# Side-chain swaps in a nanobody against an exonuclease subunit

## The starting design

The target is the small subunit of exodeoxyribonuclease VII from Allobaculum, and the binder is a 116-residue nanobody.

Target sequence: MVQKTTAIPAPLDAQGQPMSFQKAMKRLEEIVNQLNDPNLDLETALVLYKEGLQISQFCSQQLDQFQMEMNQLSAQANRGDVHEA

Starting nanobody: EVQLQASGGGLVQAGGSLRLSCAASRSISGLYFLGWYRQAPGKQRELVASIRIGSPPNYPDSVKGRFAISRDNAENTVYLQMNSLKPEDTAVYYCNTADPSFREFWGQGTQVTVSS

Co-folded model of the target and the binder:
Amino acid sequence: MVQKTTAIPAPLDAQGQPMSFQKAMKRLEEIVNQLNDPNLDLETALVLYKEGLQISQFCSQQLDQFQMEMNQLSAQANRGDVHEA
Amino acid sequence: EVQLQASGGGLVQAGGSLRLSCAASRSISGLYFLGWYRQAPGKQRELVASIRIGSPPNYPDSVKGRFAISRDNAENTVYLQMNSLKPEDTAVYYCNTADPSFREFWGQGTQVTVSS
């Protein structure tokens, strides 16, 4: 379960800007691909693995927030429909 | 917590070169992002070089081909080699890093002045 009280900050892209969800998912794919390289040195692999775990948590947090927003919109639409009907 | 100290700035003639150093208070081998920024008076800070672990260095078009970022994990130091300097490169230069928890750490700046 993603944390409820403190948001995980967005990772930085190559331009030093906070990543969007889609960029974060793409970065996670890149990390997984690099971790499959048998020539990857251990120290680099550990940093990539740690980054990948944190990106996964960041993405999970974003999905939870999106689901909460969708539930809120659905509840508003249902109340509006009842009143209109 | 990572403390960063940037150094190597100074006055240089247009066309000249400088190498900036950013010394870290502890190991940089565990950091996923290393960057150099600059800020001229009255301007917003802008990135001039970065390395993300597992990726080649990135540069904006304004400095591409002239600036090169590198790291020395044994010395806990990040470098910025600046060649073919122009008066518009005049700024305070800052280094930053980010750890895998995506916490950013910033150093004090070093002044670079390029005379025409």

All structures and changes in binding here come from prediction, not experiment. Residues are numbered sequentially along each chain, not by an antibody scheme.

The nanobody spans a loop near the target's N-terminus and an adjoining helical surface. CDR1 and CDR3 each reach both regions, while CDR2 runs from the target's loop residue Ala14 to a hydrophobic helical patch around Val47 and Leu48. Each step alters the working design, meaning the best one so far.

## Y32P

Per the model, binding after Y32P moves downward from the starting level. In CDR1, Tyr32 hydrogen-bonds to the backbone of the target's Leu12 and rests against its Glu51. The variant cannot be placed reliably, perhaps because proline offers neither the ring's reach nor a hydrogen-bond donor. The swap is dropped.

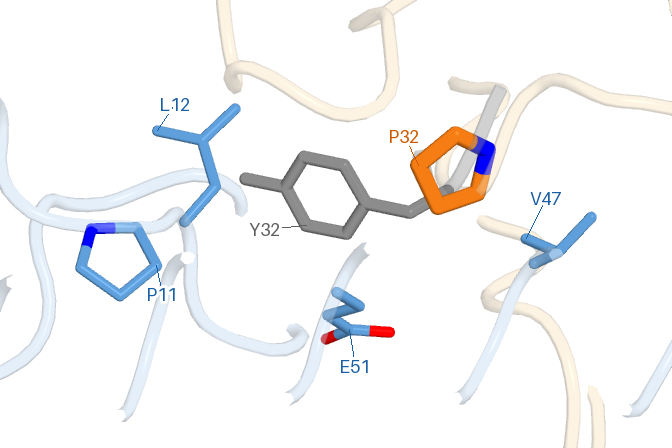
Y32P near the target's Pro11, Leu12, Val47 and Glu51, with the old side chain gray, the new one orange and target residues blue. Here and below, any dashes link polar atoms that lie close in one sampled model; the text counts only contacts that most of the models share.

## N58A

For N58A, predicted affinity shows no real departure from the working design. Asn58 in CDR2 lies against the target's Ala14 and hydrogen-bonds to its backbone, whereas alanine only grazes Ala14 and Gln15. That bond seems to be worth little here, possibly because water can replace it. With nothing gained, Asn58 stays.

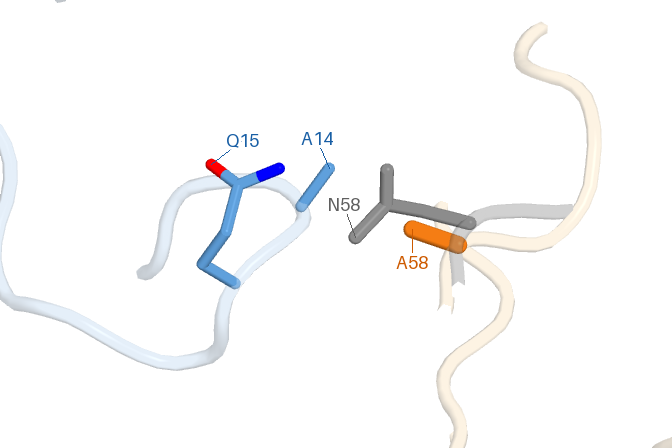
N58A beside the target's Ala14 and Gln15.

## S29A and P100V

The change is S29A with P100V, and the modelled hold on the target is far tighter. In CDR1, Ala29 gives up serine's hydrogen bond to the target's Glu43 and just brushes Val47. In CDR3, Val100 keeps proline's contact with the target's Lys50 and extends to Glu51.

Nearby, the binder's Tyr32 now meets the target's Pro11, and the backbone of its Ser101 hydrogen-bonds to Gln54. Removing proline's constraint may let CDR3 settle closer, though neither swap is tested alone. Both enter the working design.

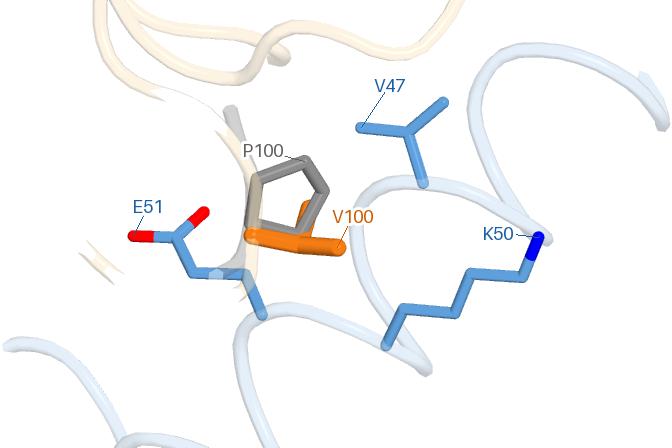
P100V with the target's Val47, Lys50 and Glu51.

## I53F

Compared with the working design, I53F produces far looser predicted binding. Ile53 in CDR2 nestles against the target's Thr44, Val47 and Leu48, with a backbone hydrogen bond to Arg27. Phenylalanine yields no dependable pose, suggesting that this patch, though hydrophobic, cannot accommodate a large rigid ring. Ile53 stays.

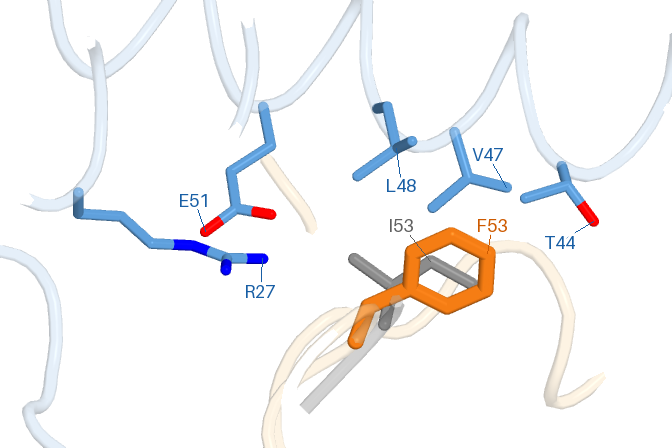
I53F among the target's Arg27, Thr44, Val47, Leu48 and Glu51.

## L31F and R52K

Put simply, L31F with R52K is expected to make the binder stick less tightly. Position 31 in CDR1 only skims the target's Val47 with either side chain. In CDR2, Lys52 gains a hydrogen bond to the backbone of the target's Leu12, but loses arginine's packing against Arg27 while remaining near its like charge. The binder's Phe102 also loses contact with Ala10. Lost packing may outweigh the new bond, and the pair is dropped.

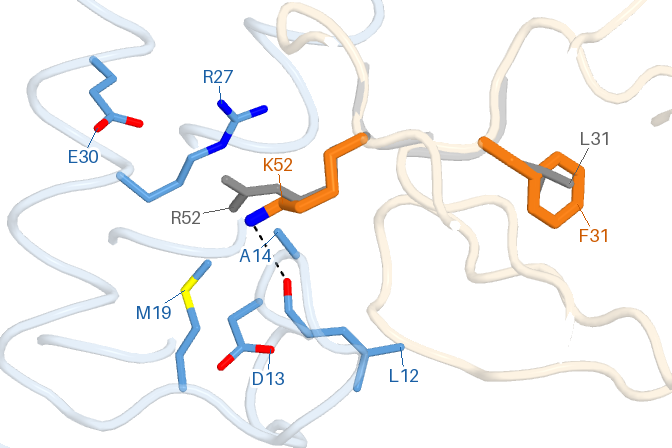
R52K and L31F, with the target's Leu12, Asp13, Ala14, Met19, Arg27 and Glu30.

## R52S and N58Y

Modelled binding moves downward after R52S and N58Y. Serine removes the charge clash with the target's Arg27, but is too short to keep arginine's packing and hardly reaches Ala14. Tyr58 lies against the target's Ala14 and Gln15 without asparagine's hydrogen bond, and the binder's Ser101 loses its bond to Gln54. Relieving the repulsion apparently does not repay these losses, so neither swap is kept.

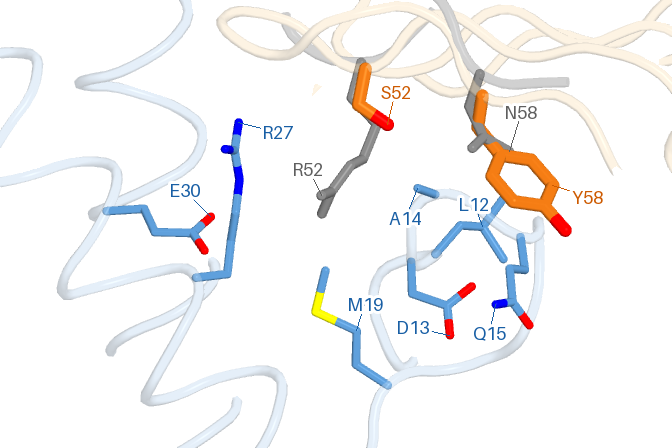
R52S and N58Y, with the target's Leu12 to Gln15, Met19, Arg27 and Glu30.

## I53L and S101Y

Predicted affinity for I53L with S101Y shows a steep decline from the working design. Leu53 meets the same target residues as isoleucine, and Tyr101 in CDR3 keeps the backbone bond to the target's Gln54. Only the bond from the binder's Gly54 backbone to the target's Gln34 disappears. Leucine's different branching might shift CDR2, but the contacts hardly explain so large a drop. Both swaps are discarded.

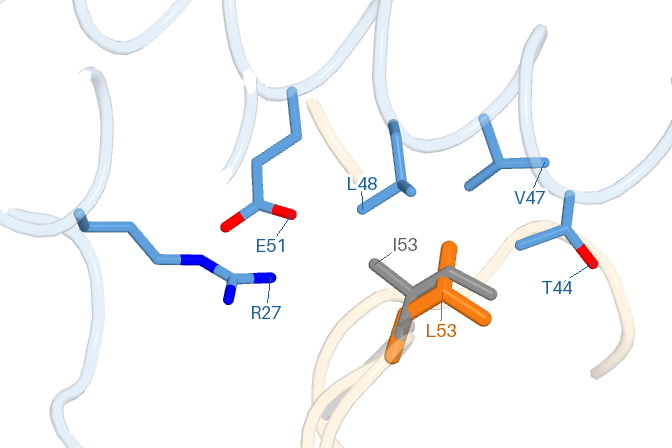
I53L with the target's Arg27, Thr44, Val47, Leu48 and Glu51.

## S101Q

With S101Q alone, the computed hold on the target is tighter. Glutamine makes the same backbone hydrogen bond to the target's Gln54 as serine, so the contacts do not account for the gain. Gln101 joins the working design.

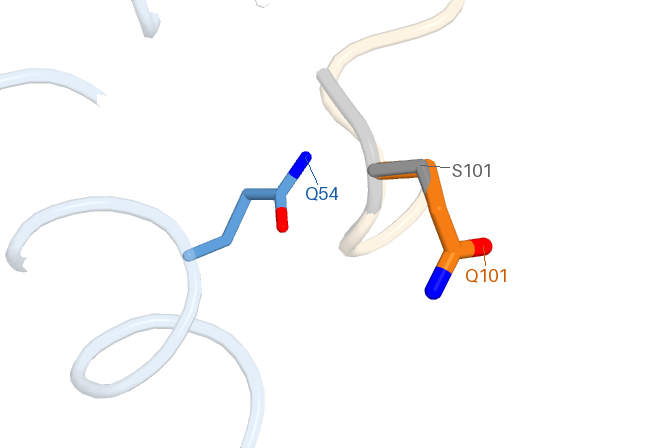
S101Q beside the target's Gln54.

## G54N and N58D

G54N and N58D together produce far looser predicted binding than the working design. No credible pose remains. The binder's Gly54 bonds through its backbone to the target's Gln34, and any side chain might crowd that approach. Asp58, meanwhile, replaces an amide donor near the target's Ala14 backbone with a negative charge. Either could be responsible, and both are dropped.

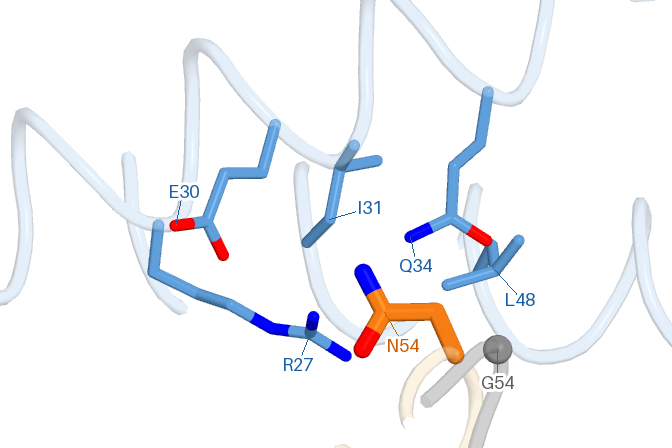
G54N, laid onto the earlier design's pose, with the target's Arg27, Glu30, Ile31, Gln34 and Leu48.

## R52M and F102K

R52M with F102K is predicted to make the binder stick much less tightly. The complex has no trustworthy arrangement. Phe102 in CDR3 bridges the target's loop, at Pro9, Ala10 and Pro11, and its helix, at Glu51, Gln54 and Ile55. Charged, flexible lysine probably suits this largely nonpolar site poorly, while Met52 removes a positive charge beside the target's Asp13. The working design is unchanged.

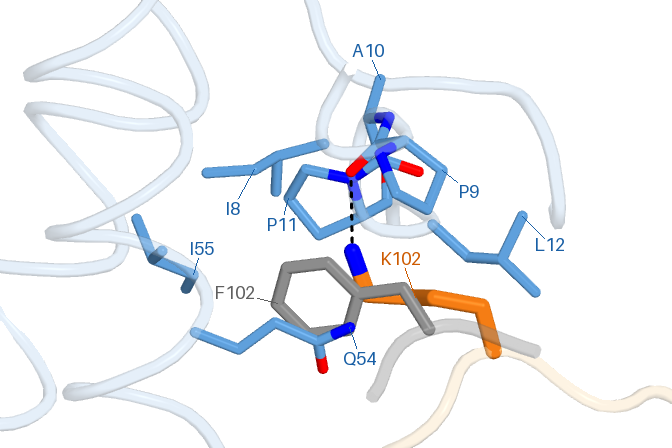
F102K with the target's Ile8 to Leu12, Gln54 and Ile55.

## I53T and P57I

Per the model, binding moves upward after I53T and P57I, both in CDR2. Threonine, β-branched like isoleucine but smaller, keeps the backbone bond to the target's Arg27 and the packing against Val47 and Leu48, while releasing Thr44. Position 57 has no lasting contact with the target before or after.

The binder's Arg52 now hydrogen-bonds to the target's Leu12 backbone, and its Asn58 to Gln15. This suggests that CDR2 has reseated, through either swap or both. The pair is carried forward.

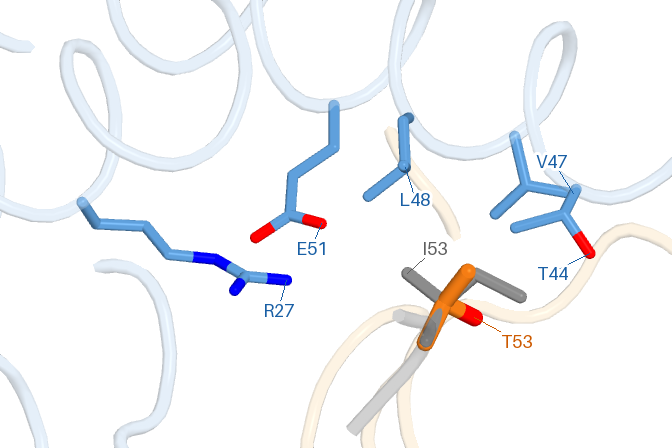
I53T with the target's Arg27, Thr44, Val47, Leu48 and Glu51.

## L31F and Y32A

For L31F with Y32A, predicted affinity falls far below the working design. Phe31 again only skims the target's Val47. Ala32 loses tyrosine's bond to the target's Leu12 and scarcely reaches Glu51. The binder's Gln101 gains packing against Gln54, but its Arg52 loses the Leu12 bond and Arg27 packing, and its Val100 leaves Glu51. Tyrosine may therefore support its neighbours as well as making its own contacts. Neither swap is kept.

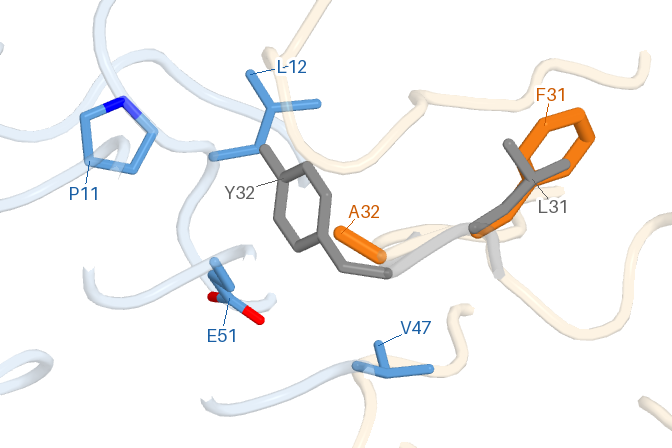
Y32A and L31F, with the target's Pro11, Leu12, Val47 and Glu51.

## F33L and F102G

The change is F33L with F102G, and the modelled hold is looser. In CDR1, Leu33 keeps phenylalanine's contact with the target's Leu12 but not Gly16. Gly102 leaves the aromatic bridge empty, and the binder's Arg52 loses its Leu12 bond. Its Tyr32 picks up packing against the target's Pro11 and Val47 and a hydrogen bond to Glu51, which may cushion the loss. Both phenylalanines stay.

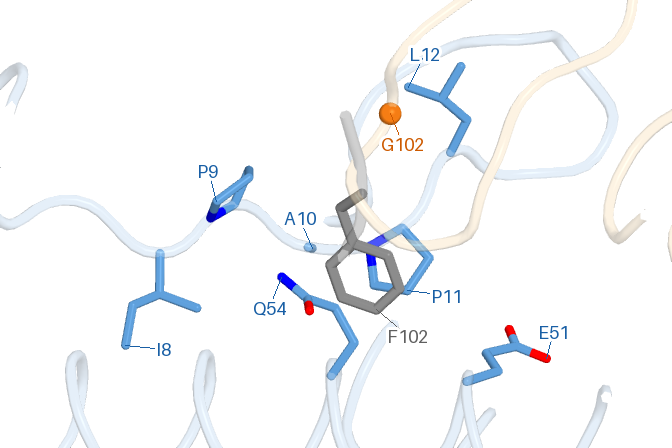
F102G with the target's Ile8 to Leu12, Glu51 and Gln54.

## F33M and T53A

Against the working design, F33M and T53A produce much looser predicted binding. The variant finds no reliable placement. Methionine lacks the flat face that Phe33 presents to the target's Leu12 and Gly16, and alanine may be too short to cover Val47 and Leu48. Their shares cannot be separated, and both are dropped.

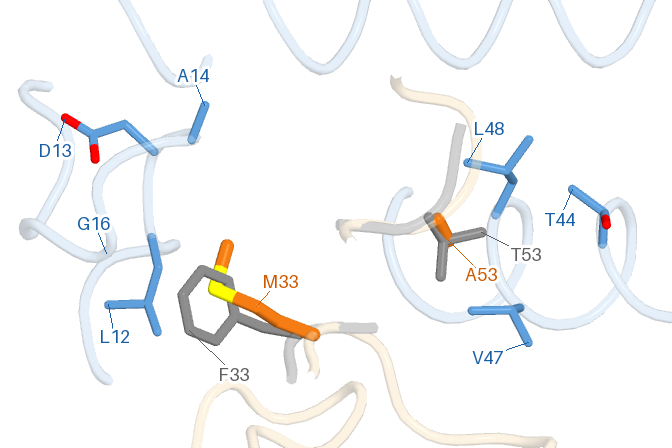
T53A and F33M, with the target's Leu12, Asp13, Ala14, Gly16, Thr44, Val47 and Leu48.

## S50N and E104I

S50N with E104I is expected to make the binder stick less tightly. In CDR3, Ile104 touches the target's Leu12 just as glutamate does. In CDR2, Asn50 loses serine's bond to the target's Ala14 backbone, and the binder's Asn58 loses its Ala14 packing and Gln15 bond, although its Tyr32 gains contact with Pro11. The larger residue at 50 may disturb this polar fit. The pair is set aside.

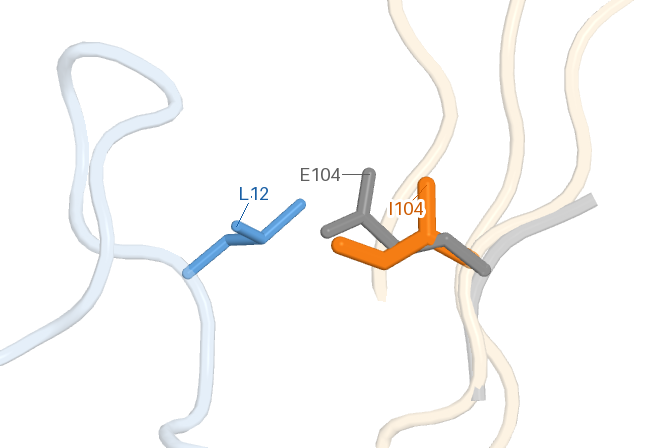
E104I beside the target's Leu12.

## Y32E and S55R

Computed binding moves sharply downward after Y32E and S55R. No convincing pose emerges. Glu32 would replace a ring lying against the target's Glu51 with a like charge. Arg55 in CDR2 would do something similar at the target's Arg27, to which serine hydrogen-bonds. Repulsion at either site is plausible, and neither swap is kept.

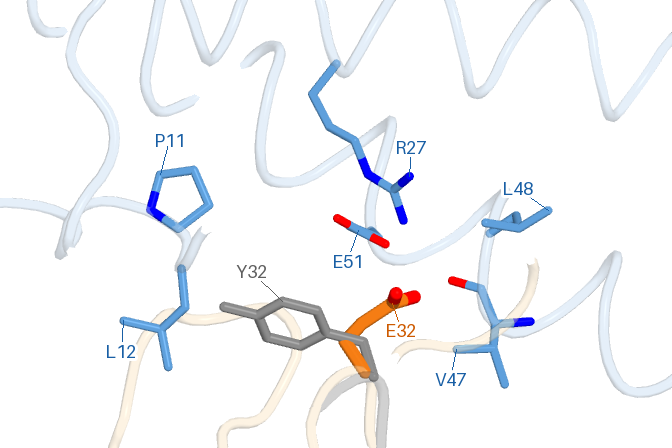
Y32E, laid onto the earlier design's pose, with the target's Pro11, Leu12, Arg27, Val47, Leu48 and Glu51.

## F33D

Predicted affinity for F33D shows a large decline from the working design. The variant cannot be positioned with confidence. Aspartate removes the ring covering the target's Leu12 and Gly16 and brings a charge to a nonpolar contact near its Asp13, both likely costs. Phe33 stays.

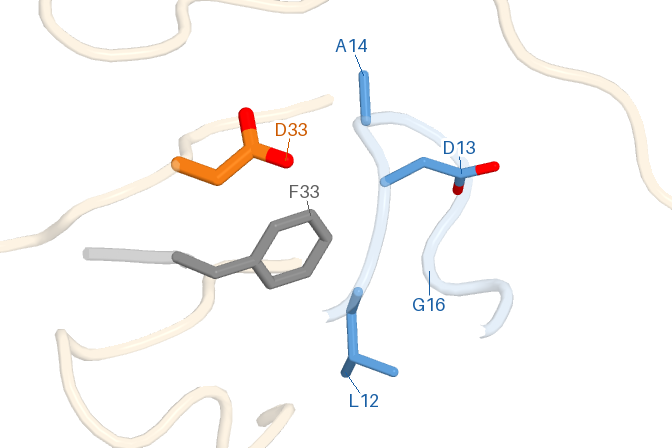
F33D with the target's Leu12, Asp13, Ala14 and Gly16.

## What this target wants

The best design carries S29A, I53T, P57I, P100V and S101Q. It is predicted to bind far better than the start, with a confidently modelled interface.

Final nanobody: EVQLQASGGGLVQAGGSLRLSCAASRSIAGLYFLGWYRQAPGKQRELVASIRTGSPINYPDSVKGRFAISRDNAENTVYLQMNSLKPEDTAVYYCNTADVQFREFWGQGTQVTVSS

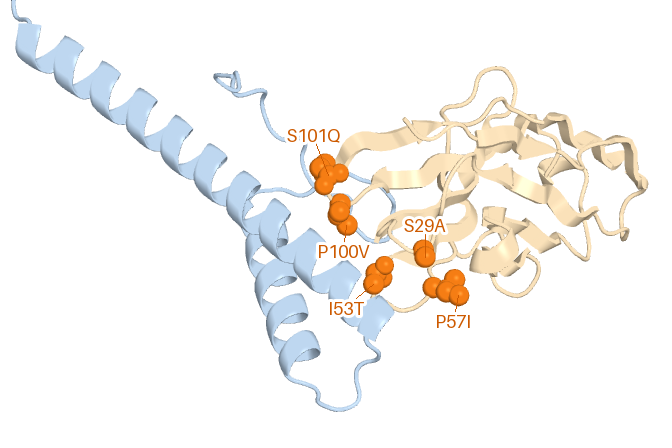
The final complex, with the target pale blue, the binder pale orange and side chains that differ from the start as orange spheres.

The predictions favor aromatic binder residues along the target's loop: Tyr32 for its ring and hydrogen bond, Phe33 over Leu12, and Phe102 between loop and helix. Single swaps support the first two, while the case for Phe102 rests on paired ones.

In CDR2, they favor a compact β-branched residue at 53, facing the target's Val47 and Leu48, with Arg52, Gly54 and the small hydrogen-bonding Ser50 and Ser55 retained, though paired swaps leave individual roles uncertain. Asn58 seems more dispensable, at least in the starting design. In CDR3, they favor Gln101 and Val100, the latter tested only with Ala29.

They argue against a bulky ring at binder position 53, proline at 32 and aspartate at 33, and more tentatively against charge at 102 or new like charges facing the target's Glu51 and Arg27.